Interviewer: The target is a PAAR domain-containing protein.

Target sequence: MKVEYLLIGRGLDGKIKMDDYPKQKLLLGEVTVQAAGCGNNGTPLKTFEVDHIQHNGHVYAVAIGRSATGQEIIQFIESSGVKPIPDELL

Starting minibinder: GLQVTMKIESEDSLRRMIDYVRRLARRLGLAREVEEAFARYGDPDDPERTFNVATPLLTYLFAALAQ

The predicted pose of the binder on its target:
Amino acid sequence: MKVEYLLIGRGLDGKIKMDDYPKQKLLLGEVTVQAAGCGNNGTPLKTFEVDHIQHNGHVYAVAIGRSATGQEIIQFIESSGVKPIPDELL
Amino acid sequence: GLQVTMKIESEDSLRRMIDYVRRLARRLGLAREVEEAFARYGDPDDPERTFNVATPLLTYLFAALAQ
Repeated sequence: MKVEYLLIGRGLDGKIKMDDYPKQKLLLGEVTVQAAGCGNNGTPLKTFEVDHIQHNGHVYAVAIGRSATGQEIIQFIESSGVKPIPDELL
Repeated sequence: GLQVTMKIESEDSLRRMIDYVRRLARRLGLAREVEEAFARYGDPDDPERTFNVATPLLTYLFAALAQ
């Protein structure tokens, strides 16, 4: 079952990622290499710790990759439009 | 030319990347060197550190295939 995760940190503040629920961590990364090319053209692996945030009678999945205050997290929940975790999964 | 792109979206996909690196290393006769690199610089409990070891190894192995 997939839910929306609000990302905070690692250059992804306010972004939303669909992923399986439940998860304690999210991983995002990529490697691209070519035999004839030089080096790796992918992206570094970024890890996020998932927390459950209660707000306005709902529970949200928030993936945290930097320090953030509860007020900042709530502001991103509201501005991103992230959907809460469906009640049947809680 | 030969190219590999791997998106890492889970611990399973990271494990598959590491397995691919190990298979290439065995094919090229470099299995000991690769296992020593993971043992020395990696951390099985730290996905970012493990990824950071695997990417240069993959780059090196692809350069070896070009020869």

Designer: All structures and binding outcomes here are computed, and none is measured.

Interviewer: The first mutant combines M6F and K7R in the binder's strand. Met6 packs on and shares backbone hydrogen bonding with the target's Val31, while Lys7 rests against its Glu30. What happens?

Designer: It ranks better and becomes the reference. Phe6 keeps the backbone bonding but loses the packing, and Arg7 adds a salt bridge to Glu30. That charge pairing may help, though neither substitution is isolated.

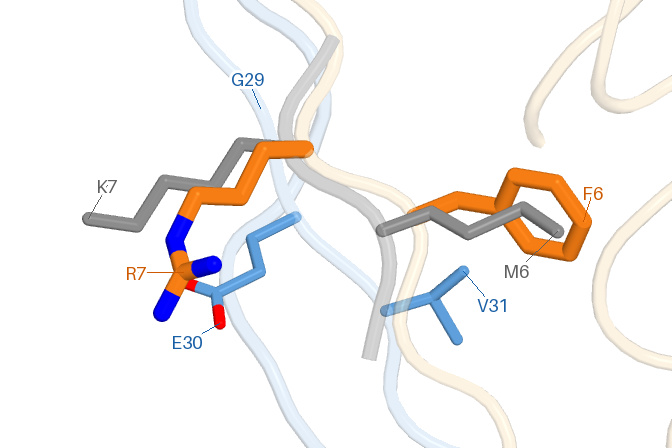
M6F and K7R near target Glu30 and Val31, with old side chains gray, new ones orange and target residues blue. Each close-up shows one of several predicted models, with close polar atoms joined by dashes; the discussion ignores those that don't recur across predictions.

Interviewer: What about V4H with F6Y? Val4 and Phe6 bond through their backbones to target Val33 and Val31.

Designer: Predicted binding is far weaker. Both backbone pairings survive and Tyr6 packs on Val31, but the binder's Met17 loses Val31 and its Glu9 loses a hydrogen bond to target Lys23. More polar side chains may fit poorly beside these valines.

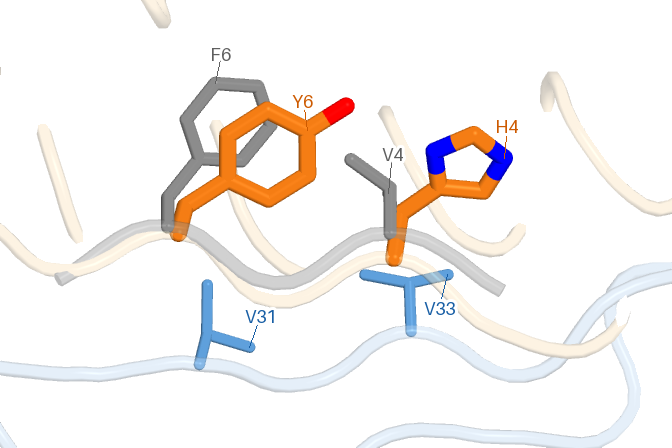
F6Y and V4H with target Val31 and Val33.

Interviewer: Take R7K with E48T. Arg7 pairs with target Glu30. Glu48, in the binder's third helix, forms a salt bridge with target Arg10, packs on Leu45 and Thr47, and hydrogen-bonds to Thr47's backbone and side chain.

Designer: Computed binding goes down sharply. Lys7 only grazes the target, and Thr48 retains just a hydrogen bond to Thr47. The binder's Pro47 shifts from Thr47 to Leu27, and Glu9 lets go of Lys23. Short, neutral threonine probably cannot replace glutamate's network.

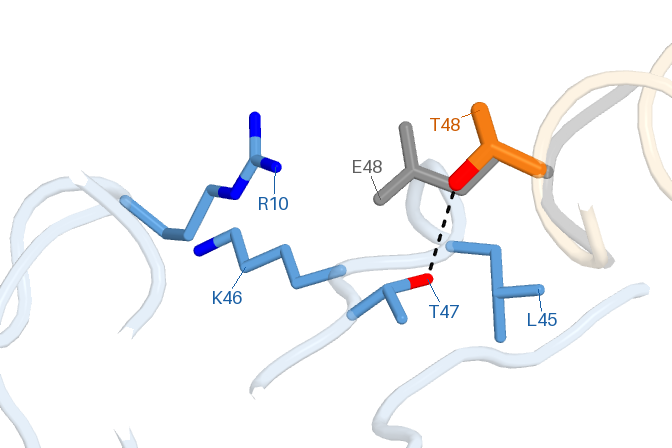
E48T with target Arg10, Leu45 and Thr47.

Interviewer: And S10W with T55N? The binder's loop residue Ser10 brushes target Lys23 and Leu27, and Thr55 in the third helix brushes Val31 and Asn40.

Designer: That mutant ranks far worse, with no reliable bound arrangement. Such light contacts explain little, but tryptophan could crowd the loop, or asparagine could unsettle the helix.

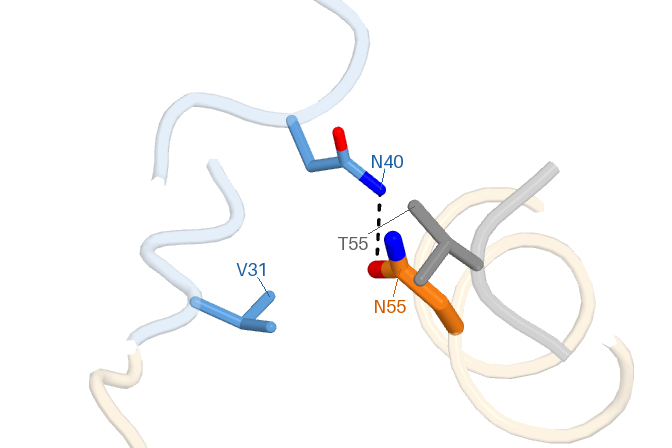
T55N with target Val31 and Asn40.

Interviewer: How about L2M with E48L? Leu2 bonds backbone to backbone with target Ala35, and Glu48 holds Arg10, Leu45 and Thr47.

Designer: It underperforms badly in silico, and its placement is uncertain. Leucine's side chain offers neither charge nor hydrogen bonds, so I suspect position 48, without clearing Met2.

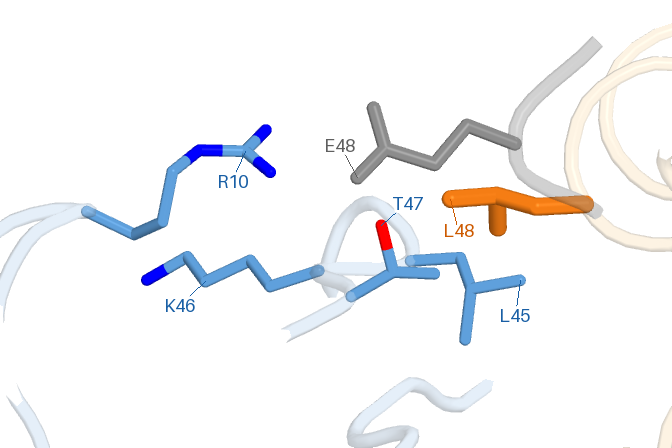
E48L laid onto the reference pose, with target Arg10, Leu45 and Thr47.

Interviewer: Next come E11V and E48D. Glu11, in the first helix, forms a salt bridge with target Lys25 and packs on Leu27. Glu48 pairs with Arg10.

Designer: Predicted binding is much weaker, and no convincing complex emerges. Valine cannot pair with Lys25, while aspartate, one carbon shorter than glutamate, may fall short of Arg10.

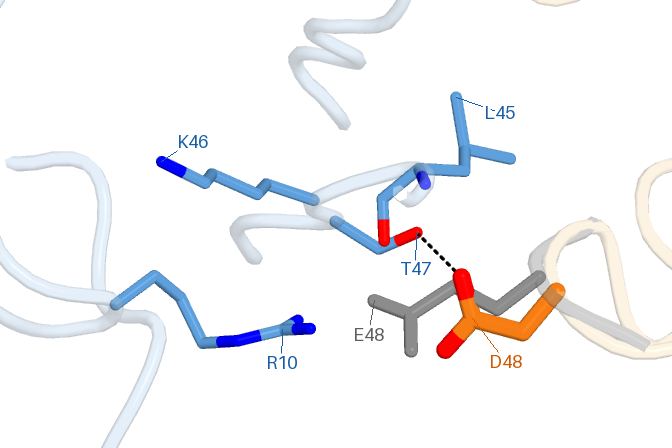
E48D with target Arg10, Leu45 and Thr47.

Interviewer: What do E9D and E11D do? Glu9 has a backbone hydrogen bond to target Lys23, and Glu11 meets Lys25 and Leu27.

Designer: They outperform the reference in silico, and both are carried forward. Asp9 keeps the hydrogen bond, Asp11 keeps the salt bridge but stops packing on Leu27, and the binder's Ala66 gains contact with target Ala35. These changes don't clearly explain the gain, though shorter acids may pay less to be held still.

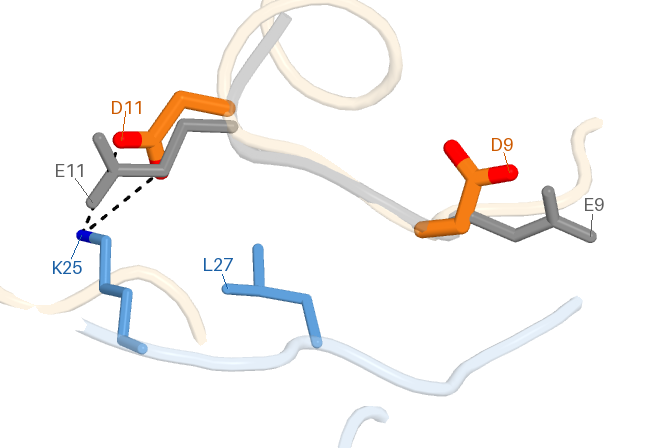
E9D and E11D with target Lys25 and Leu27.

Interviewer: Then D9N and D11N, where the aspartates engage target Lys23 and Lys25?

Designer: Computed binding goes down. Asn9 preserves the backbone hydrogen bond, but Asn11 loses the salt bridge and merely skims Leu27. Since the shapes hardly change, losing negative charge near the lysines is the likely cause.

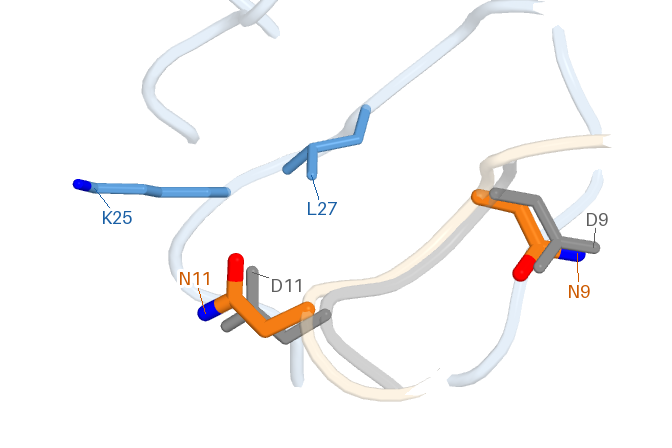
D9N and D11N with target Lys25 and Leu27.

Interviewer: Consider I8Y with E48Y. Ile8 packs on target Leu27, Gly29 and Leu45 and pairs with Gly29's backbone. Glu48 engages Arg10, Leu45 and Thr47.

Designer: The ranking is far worse, and the binder has no dependable position. Both residues neighbour Leu45, so the bulky rings may crowd that patch, and Tyr48 also lacks the charge for Arg10.

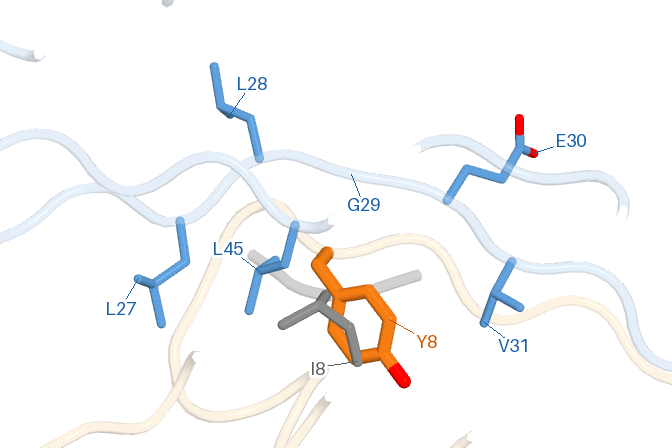
I8Y with target Leu27, Gly29 and Leu45.

Interviewer: What of V4Q with L14A? Val4 pairs with target Val33's backbone, and Leu14, in the first helix, lightly touches Leu45.

Designer: Computed binding falls steeply, with no trustworthy docking. Glutamine is more polar than valine and less inclined to form a strand, while alanine might leave a hollow in the binder's core. Either could disturb the fold.

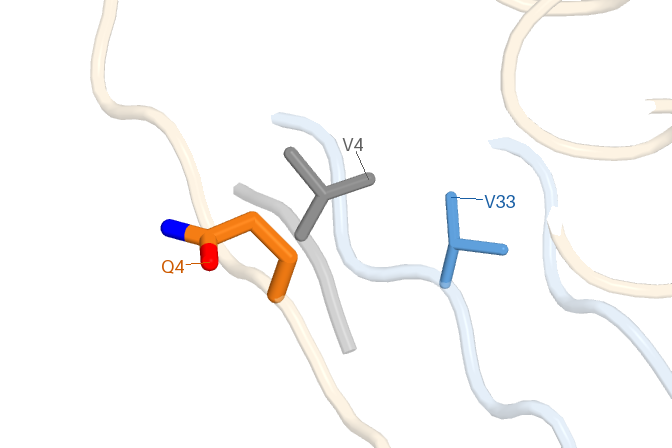
V4Q with target Val33.

Interviewer: Suppose E48D comes with L58W. Glu48 reaches target Arg10 and Thr47, and Leu58 packs on Val33 from the same helix.

Designer: This ranks much worse, and the complex is unresolved. Aspartate's reach is again suspect, but tryptophan may also be too large against Val33.

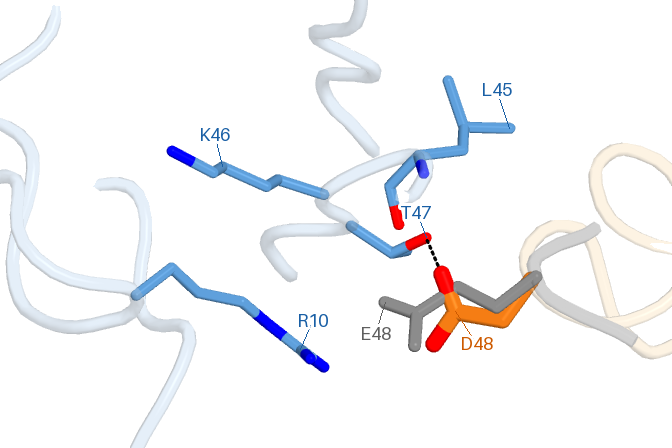
E48D with target Arg10, Leu45 and Thr47.

Interviewer: And Q3E with R7K? Gln3 lies against target Thr32 and Gln34, hydrogen-bonding to the latter, while Arg7 pairs with Glu30.

Designer: Predicted binding is essentially unchanged, so the reference stays. Glu3 keeps the packing without the hydrogen bond, Lys7 loses the salt bridge, and Glu48 picks up target Lys46. Unless the effects cancel, neither lost bond matters much, which cautions against crediting Arg7 for the earlier gain.

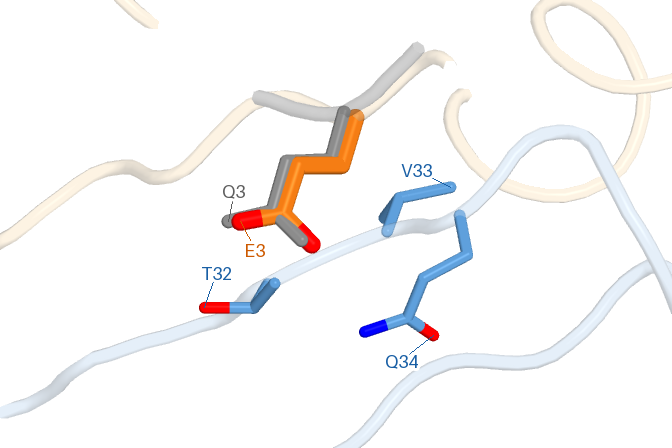
Q3E with target Thr32 and Gln34.

Interviewer: How does P47A with E48D fare? The binder's Pro47 packs on the target's Thr47, beside Glu48's network.

Designer: It underperforms by a wide margin in silico. Ala47 only grazes target Leu27 and Leu45. Asp48 keeps a hydrogen bond to Thr47 but loses the Arg10 salt bridge, the bond to Thr47's backbone and the packing. That supports the idea that length matters, though losing proline's rigidity may contribute.

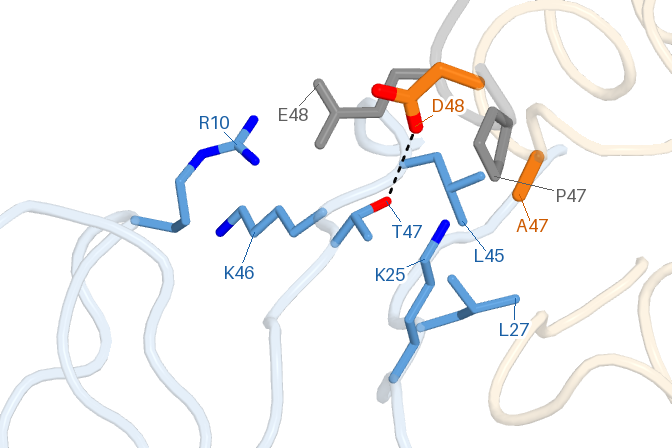
E48D and P47A with target Arg10, Leu27, Leu45 and Thr47.

Interviewer: What about S10I with T59H? Ser10 skims target Lys23 and Leu27. Thr59, in the third helix, sits against Gly39 and hydrogen-bonds to Asn40.

Designer: Predicted binding is far weaker, and no pose is credible. Histidine may not fit so close to the target's loop. Isoleucine, like tryptophan earlier, may be too bulky or greasy for the binder's loop.

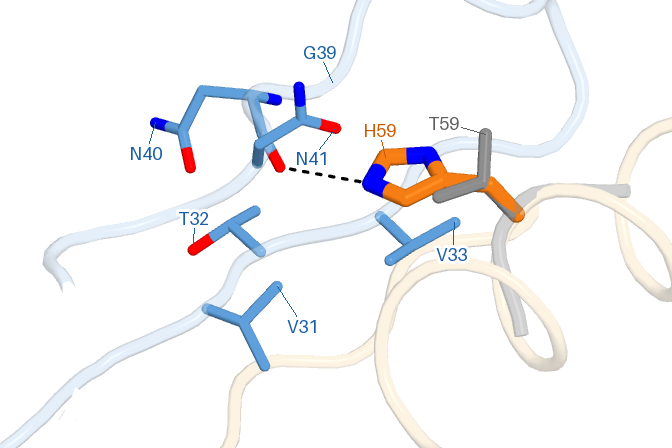
T59H with target Gly39 and Asn40.

Interviewer: Now R7K with F51Y. Arg7 pairs with target Glu30, and Phe51 packs from the third helix onto Val31, Pro44 and Leu45.

Designer: It ranks worse. Lys7 loses the salt bridge, while Tyr51 keeps the packing and adds hydrogen bonds to the backbone of target Glu30 and Thr43. Because R7K was tolerated alongside Q3E, tyrosine is the likelier cause. Its new bonds may not repay the cost of burying a hydroxyl.

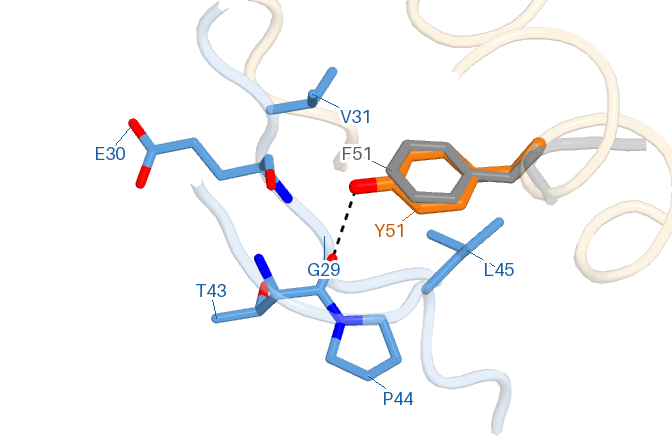
F51Y with target Glu30, Val31, Thr43, Pro44 and Leu45.

Interviewer: And P47M with E48L? Both original residues touch target Thr47, and Glu48 also holds Arg10 and Leu45.

Designer: Computed binding drops heavily, leaving no well-defined complex. Leucine cannot supply glutamate's polar contacts, and flexible methionine may loosen this end of the helix.

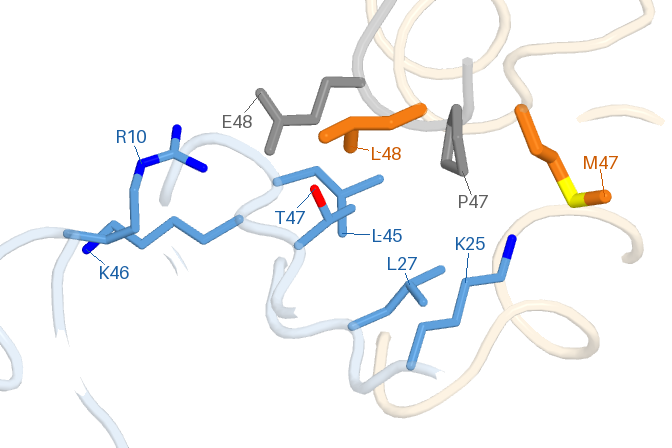
E48L and P47M laid onto the reference pose, with target Arg10, Leu45 and Thr47.

Interviewer: Which design comes out best overall?

Designer: The one carrying M6F, K7R, E9D and E11D. It ranks far better than the start, and its interface is confidently predicted.

Final sequence: GLQVTFRIDSDDSLRRMIDYVRRLARRLGLAREVEEAFARYGDPDDPERTFNVATPLLTYLFAALAQ

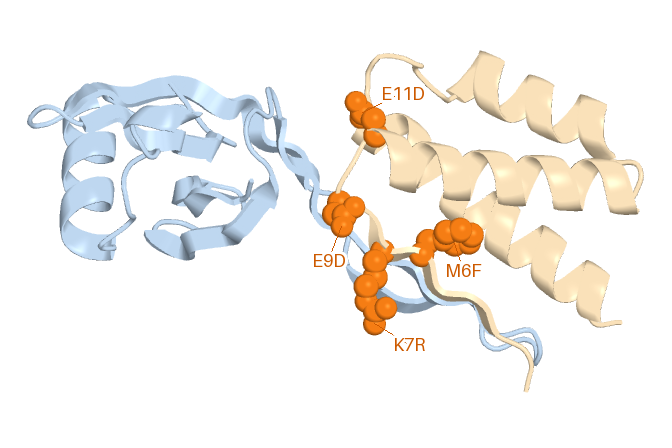
The final complex, with the target pale blue, the binder pale orange and side chains that differ from the start as orange spheres.

Interviewer: So what does this target want from a binder?

Designer: The predictions favor a strand whose positions 2, 4, 6 and 8 pair with the backbone of target Ala35, Val33, Val31 and Gly29, with nonpolar side chains such as Val4, Phe6 and Ile8. Binder positions 3 and 7 seem more forgiving. Aspartates at 9 and 11 are favored, with the charge at 11 facing target Lys25.

On the third helix, they favor glutamate at 48, long and charged enough to span target Arg10 and Thr47. Every mutant replacing it ranks far worse, although each carries a second substitution. The binder's Phe51, Leu58 and Phe62 cover the target's nonpolar surface from Pro44 and Leu45 across Val31 and Val33 to Ala35, while Pro47 and Thr59 make compact contacts with target Thr47 and Asn40.

With the same caution about paired substitutions, the predictions argue against shortening or neutralizing Glu48, removing the charge at 11, making 4, 6 or 51 more polar, and adding bulk at 8, 10, 58 or 59.